A minibinder against a glycosyl hydrolase of family 71

The target was a family 71 glycosyl hydrolase from Sordariomycetes, possibly a single domain of the protein. All structures and binding effects described here were computed, not measured.

Target sequence: MRLNLLLAAFAGTCHVQAASVFAHFMVGNTAEYTDELWRSDIQLAKEAHIDAFVLNMAHGDAVNEPSLERAFSSAKAEGFKLLFSFDYAGRGPWPKDIVIGYLKKFGSTAEYFKHGDGKPLVSTFEGPGNAKDWIDIKKEVSCFFIPDWSSKGAETALALGDGVADGLFNWAAWPWGP

Starting design: MRRDIEIYLYLYFSLKGKYAGIGLGVKDLKEATKISIIFKSSKSLEEAIEKFEKNGIDPKIVEKAKNFFKEIER

Predicted starting complex, target first:
């Protein structure tokens, strides 16, 4: 599977092309964040050669909207990128219409991290039971969808995402579970 | 983001024209910086993993990266 030309059906060689490094970032923990703290965290991330925060958000958390406004303002000021990870485990599944709204509002901004084809990159934390929602979501808003369905293992997650996922995030060292 | 707490990195890469991200729990910002620099300067994930080993990245992280790489069909 690691030699692309020799094992195209089964394996291939991994090439690091258009490589990026992201940091997982818990929006729910930012209720007390000022603009200064947002900018400080972004500056530390830039020093570490991190290209964007993956903003993890639980549905219905009152922290989300105020913090997102500050985060996007701070990313603009610092020249940094952000992308979303919708957390389907913390407070349950996100309604697909709300996901669409967030992607339309924030995904078109310059501060939102774009995949190389210009589409906003978006992930989830878990949510394999809602994989089919992304058929409808992608019809309504352009996005490059890379879920993190680590609870399913890599092979099962790839099969579950067939026809809807553009790739996959997976934890090799997730300390907190599924 | 604090310099002395665990950080969760995604290494985002292409494999055979498909895309994947591997998530790694990293002990602090200093190690995260080393991983970031090495990964972005490498021509392949295999090369990056070899450099992680040579540069003293936590062996548990290296082992998990190797196992994940082996399981990906991309």
């Amino acid at each position: 599977m690691r030699l692309n030309l020799l094992l195209a059906a089964f394996a291939g060689t991994c090439h690091v092309q258009a490589a990026s490094v992201f940091a997982h970032f818990m929006v729910g923990n930012t209720a007390e964040y000022t603009d200064e703290l947002w900018r400080s965290d972004i500056q530390l991330a830039k020093e570490a050669h991190i290209d964007a925060f993956v903003l993890n958000m639980a549905h219905g958390d009152a922290v989300n909207e105020p913090s997102l406004e500050r985060a996007f303002s701070s990313a603009k000021a610092e020249g940094f990128k952000l992308l979303f990870s919708f957390d389907y485990a913390g407070r349950g599944p996100w309604p697909k219409d709300i996901v669409i709204g967030y992607l339309k509002k924030f995904g078109s901004t310059a501060e939102y991290f774009k995949h190389g084809d210009g589409k906003p990159l978006v992930s989830t934390f878990e949510g394999p039971g809602n994989a089919k929602d992304w058929i409808d979501i992608k019809k309504e808003v352009s996005c490059f969808f890379i879920p993190d369905w680590s609870s399913k293992g890599a092979e099962t997650a790839l099969a579950l995402g067939d026809g809807v996922a553009d790739g996959l995030f997976n934890w090799a060292a997730w300390p907190w579970g599924p | 983001m604090r310099r002395d707490i665990e950080i969760y990195l995604y290494l985002y890469f292409s494999l055979k024209g498909k895309y994947a991200g591997i998530g790694l729990g990293v002990k602090d910002l200093k190690e995260a910086t080393k991983i970031s620099i090495i990964f972005k300067s490498s021509k392949s994930l295999e090369e990056a993993i070899e450099k992680f080993e040579k540069n003293g990245i936590d062996p548990k992280i290296v082992e998990k990266a190797k196992n994940f790489f082996k399981e990906i069909e991309r």

The 74-residue binder sat with two strands paired to the target's backbone. Its first strand ran along target Ser20, Phe22 and His24, and its second along target Leu168, Asn170 and Ala172. Its first helix covered target Val21, Leu44, Ala48 and His49, its N-terminal loop reached target Asp41 and Glu47, and its third helix lay near target Ala173. Each candidate made one replacement in the running best, initially this design.

Candidate 1. Lys40Arg altered a first-helix lysine that packed on target Val21, hydrogen-bonded to the His49 backbone and formed a salt bridge with Asp51. Under this replacement, predicted affinity hardly moved, and the starting design stayed. Arginine kept both polar interactions but lost the packing, suggesting that either long, positive side chain could serve.

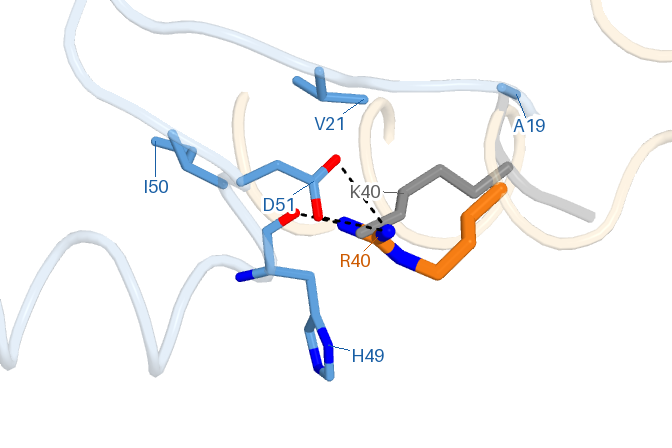
Lys40Arg near target Val21, His49 and Asp51, with the old side chain in gray, the new one in orange and target residues in blue. The close-ups each come from a single predicted structure, whose polar contacts are dashed; a bond that most other predictions lack is treated as absent in the text.

Candidate 2. Tyr8Phe removed the hydroxyl from a first-strand tyrosine that paired with the backbone of target His24 and packed on Trp171 and Trp174. The computed verdict for binding was improvement, and this became the running best. Phenylalanine kept the pairing and the Trp171 contact, and packed on His24 in place of Trp174. The hydroxyl may have been poorly accommodated among these rings.

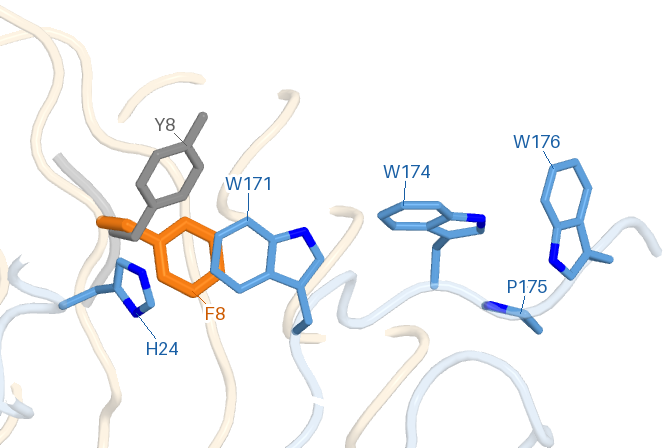
Tyr8Phe beside target His24, Trp171 and Trp174.

Candidate 3. Tyr12Leu changed a first-strand tyrosine that paired with target Ser20, packed on Ser20, Phe22, Leu121, Ile146 and Phe169, and hydrogen-bonded to His115. The variant showed greatly reduced predicted binding and was set aside. Leucine lost Leu121 and His115, while binder Met1 also lost packing. This largely hydrophobic pocket probably needed tyrosine's reach and polar tip, though their contributions were not separated.

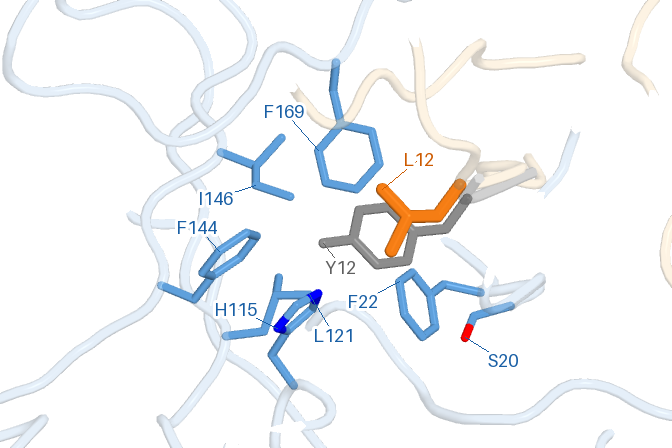
Tyr12Leu among target Phe22, His115, Leu121, Ile146 and Phe169.

Candidate 4. Glu71Asp shortened a third-helix glutamate that rested on target Pro175. The modelled effect on target engagement was a reduction, and glutamate was retained. Aspartate left Pro175 and only grazed target Ala154. Since the charge was unchanged, the missing methylene group may have been what let the side chain reach the proline ring.

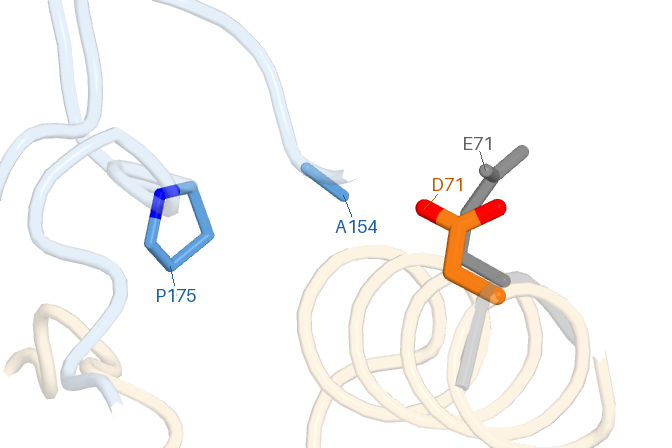
Glu71Asp with target Ala154 and Pro175.

Candidate 5. Phe8Lys put a flexible, charged chain in place of the ring lying on target His24 and Trp171. It was predicted to make the binder bind no differently, so Phe8 stayed. Lysine kept the backbone pairing and both packing partners, presumably through its hydrocarbon stem. An aromatic ring therefore seemed unnecessary here.

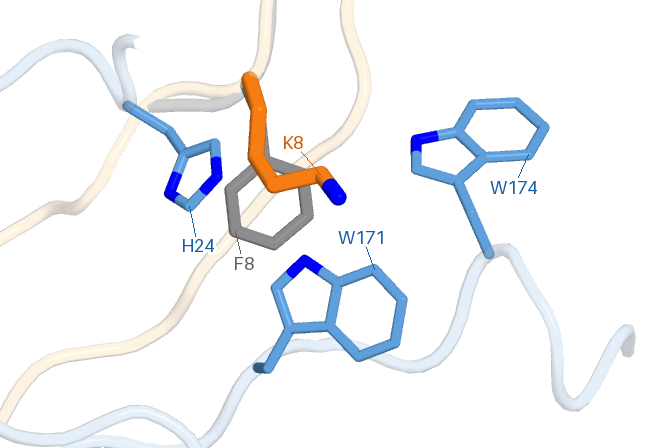
Phe8Lys beside target His24 and Trp171.

Candidate 6. Lys40Asn returned to the lysine that engaged target Val21, His49 and Asp51. Relative to the running best, it was predicted to bind worse and was dropped. The short, neutral amide made only glancing contacts, losing both the salt bridge and the hydrogen bond. Together with the tolerance of arginine, this pointed to a need for length and positive charge.

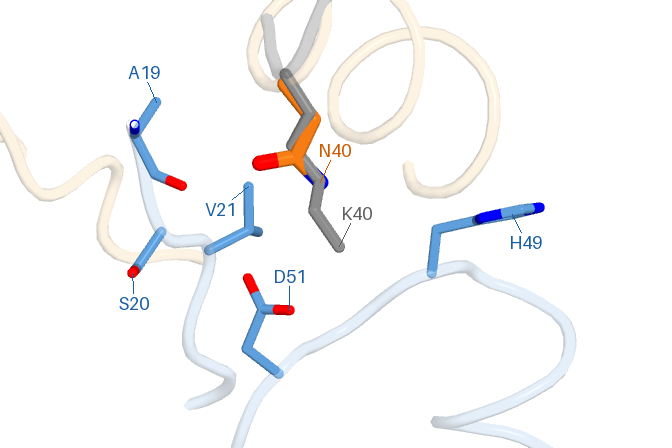
Lys40Asn near target Val21, His49 and Asp51.

Candidate 7. Phe39Ile exchanged a first-helix ring that covered target Ala19 and Val21. Under this replacement, predicted affinity moved downward, and phenylalanine remained. Isoleucine held Val21 but not Ala19, and elsewhere the salt bridge from binder Arg3 and the hydrogen bond from binder Tyr10 to target Asp148 disappeared. A smaller, branched side chain apparently could not span the patch.

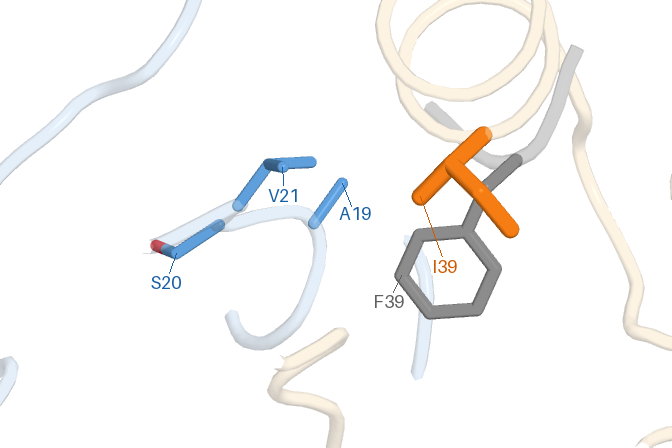
Phe39Ile facing target Ala19, Ser20 and Val21.

Candidate 8. Arg3Ile altered an N-terminal loop arginine that packed on target Leu44 and formed a salt bridge with Glu47. The computed verdict for binding was impairment, so Arg3 stayed. Isoleucine packed on target Asp41 and Leu44, but the salt bridge was gone and binder Met1 lost much of its packing. The charge pair may have helped hold the loop in position.

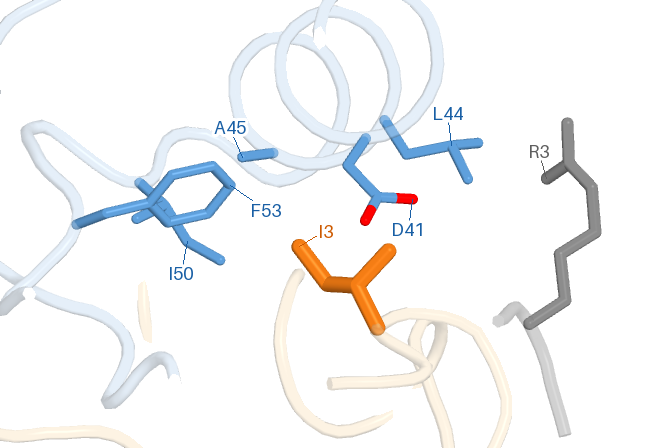
Arg3Ile near target Asp41, Leu44 and Ala45, with the old binder laid onto the new pose.

Candidate 9. Arg2Asn changed the neighboring arginine, which merely brushed target Leu44. The variant showed reduced predicted binding and was not kept. Asparagine made no lasting target contact, binder Met1 lost its hold on target Asp41 and Ala45, and binder Arg3 gained a salt bridge with Asp41. The cost was probably indirect, arising from a shifted loop.

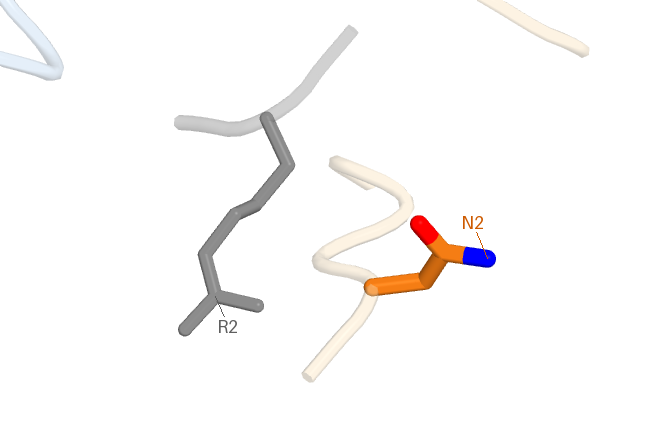
Arg2Asn, with the old binder laid onto the new pose and no target residue close enough to be drawn.

Candidate 10. Ala20Tyr enlarged a second-strand alanine that scarcely reached target Leu168. The modelled effect on target engagement was an improvement, and Tyr20 joined Phe8 in the running best. The new ring packed on Leu168, and binder Tyr12 gained packing on target His115. Tyrosine plausibly covered hydrophobic surface that a methyl group had left open.

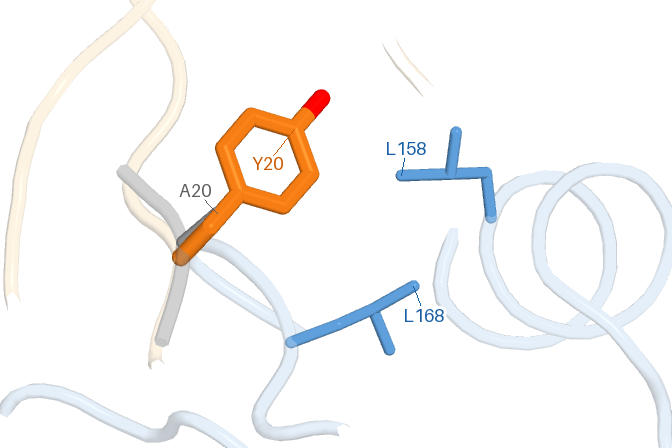
Ala20Tyr beside target Leu158 and Leu168.

Candidate 11. Ser36Met replaced a first-helix serine that sat against target Val21 and His49 and hydrogen-bonded to the Ala48 backbone. It was predicted to make the binder bind far worse and was discarded. Methionine kept the packing but lost the hydrogen bond, and binder Thr33 came away from Ala48. The helix probably needed a small, polar residue to approach this closely.

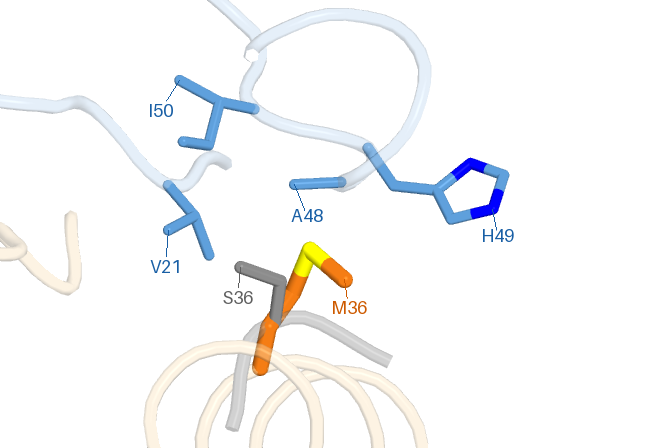
Ser36Met against target Val21, Ala48 and His49.

Candidate 12. Tyr19Asn changed a second-strand tyrosine that packed on target His115 and Phe144 and paired with the Leu168 backbone. Relative to the running best, it was expected to bind about the same, and Tyr19 stayed. Asparagine lost His115 but kept Phe144 and the pairing, and added a hydrogen bond to the backbone of target Asp166. That bond may have offset the lost packing.

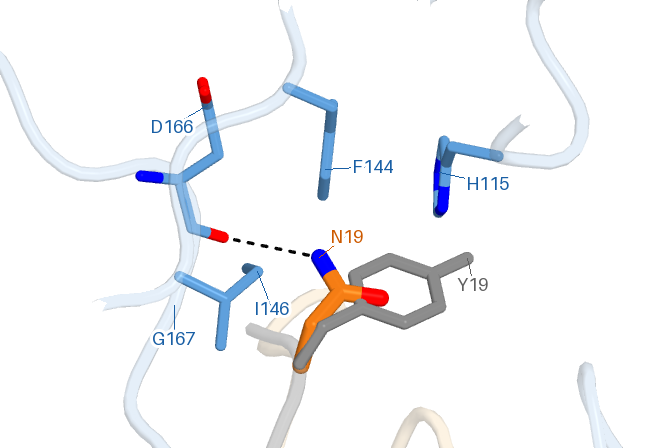
Tyr19Asn near target His115, Phe144 and Asp166.

Candidate 13. Gly25Tyr added a ring to the second strand, where glycine lay only loosely against target Pro175. Under this replacement, predicted affinity was essentially unmoved, and glycine was retained. Tyrosine found no stable partner on the target, which suggested that bulk here added little to the interface.

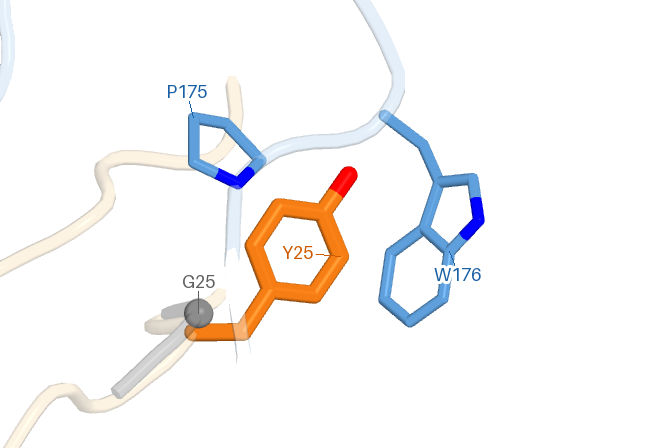
Gly25Tyr with target Pro175 and Trp176.

Candidate 14. Gly25Lys placed a positive charge at the same glycine near target Pro175. The computed verdict for binding was no appreciable change, leaving the running best as it was. Like tyrosine, lysine formed no persistent target contact, so the position appeared to lie outside the working interface.

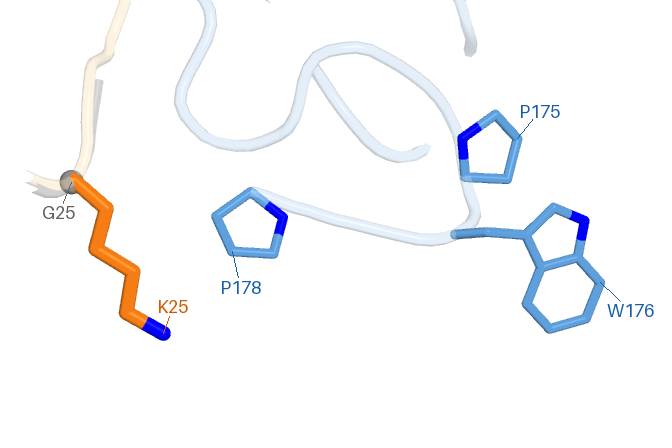
Gly25Lys with target Pro175, Trp176 and Pro178.

Candidate 15. Lys64Trp exchanged a third-helix lysine that, in the running best, packed on target Ala173 and hydrogen-bonded to the Trp174 backbone. The variant showed reduced predicted binding and was set aside. Tryptophan packed on target Ala172 and Ala173 but lost the hydrogen bond. This stretch of loop seemed to suit a flexible donor better than a rigid ring.

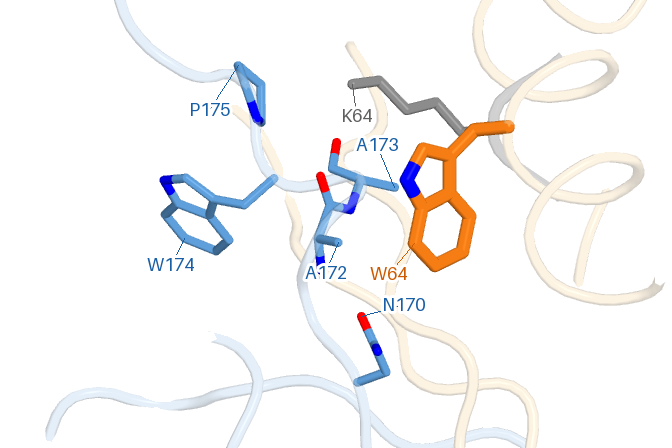
Lys64Trp along target Ala172, Ala173 and Trp174.

Candidate 16. Phe39Leu revisited the ring over target Ala19 and Val21. The modelled effect on target engagement was a large reduction, and Phe39 was kept. Leucine only skimmed target Ser20 and Val21, without even the Val21 packing that isoleucine had retained. Both results implied that hydrophobicity alone was insufficient and that the ring's size and shape mattered.

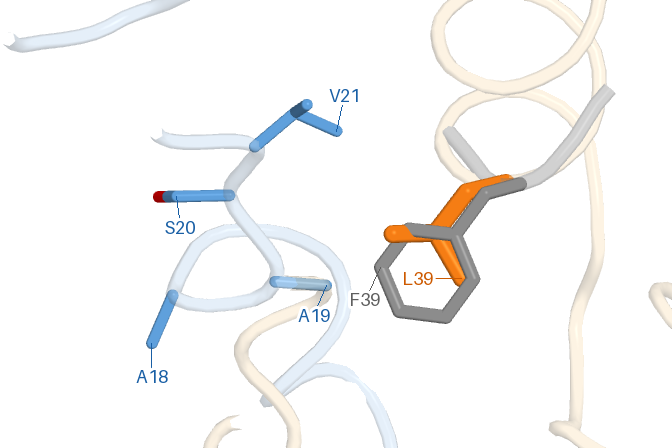
Phe39Leu facing target Ala19, Ser20 and Val21.

Candidate 17. Ile22Leu moved the branch point of a second-strand residue in marginal contact with target Asn170. It was predicted to make the binder bind better and was carried forward with Phe8 and Tyr20. Leucine touched Asn170 just as lightly, so the contacts did not explain the gain.

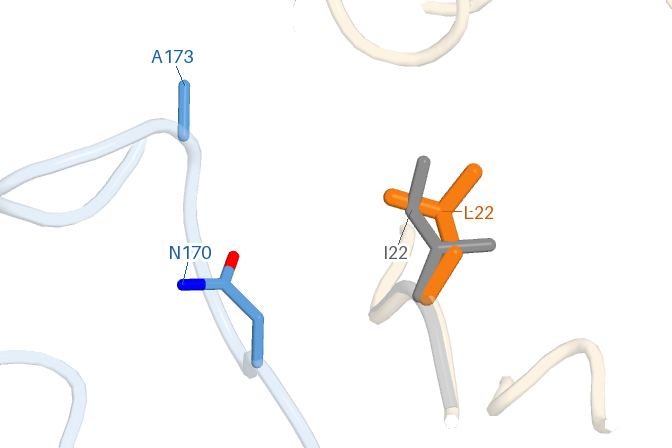
Ile22Leu near target Asn170 and Ala173.

Candidate 18. Ile37Leu made the same exchange in the first helix, where isoleucine packed on target His49. Relative to the running best, it was expected to bind about the same, and Ile37 stayed. Leucine also packed on His49, suggesting that this contact accepted either shape.

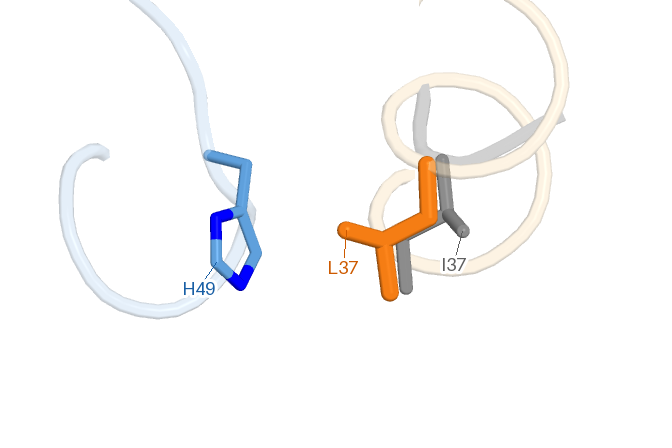
Ile37Leu beside target His49.

The best design overall was candidate 17, carrying Tyr8Phe+Ala20Tyr+Ile22Leu. It was predicted to bind far better than the starting design, with a confidently modelled interface, although the packing of binder Tyr20 on target Leu168 was not among its firm contacts.

Final design: MRRDIEIFLYLYFSLKGKYYGLGLGVKDLKEATKISIIFKSSKSLEEAIEKFEKNGIDPKIVEKAKNFFKEIER

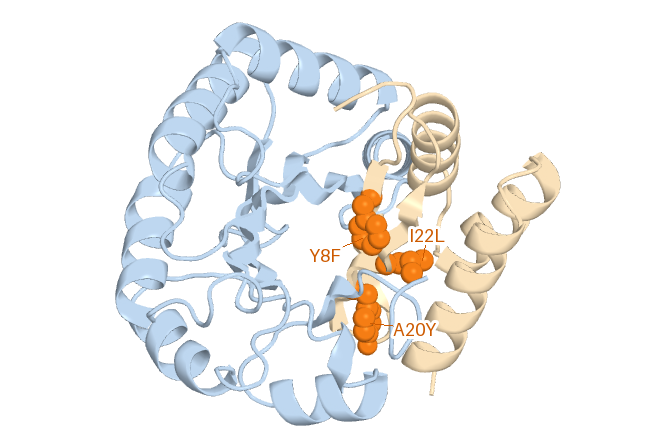
The whole final complex, with the target in pale blue, the binder in pale orange and the side chains that differ from the start as orange spheres.

For this target, the predictions favored a binder whose strands paired with target Ser20 to His24 and Asp166 to Asn170. Binder Leu9 and Tyr10, never varied, packed around target Val21 and Phe22. The clearest side-chain preferences in the binder were tyrosine at position 12, reaching target Leu121 and His115; phenylalanine at 39, covering target Ala19 and Val21; and a small hydrogen-bonding serine at 36, against target Ala48. They also favored lysine or arginine at 40 opposite target Asp51, arginines at 2 and 3, lysine at 64 and glutamate at 71.

Predicted gains came from phenylalanine at binder position 8, where lysine did about as well, tyrosine at 20 and leucine at 22. Positions 19, 25 and 37 tolerated the alternatives tried. The predictions argued against smaller aliphatic residues at 12 and 39, bulk at 36 and 64, shorter side chains at 40 and 71, and removing the arginines of the N-terminal loop.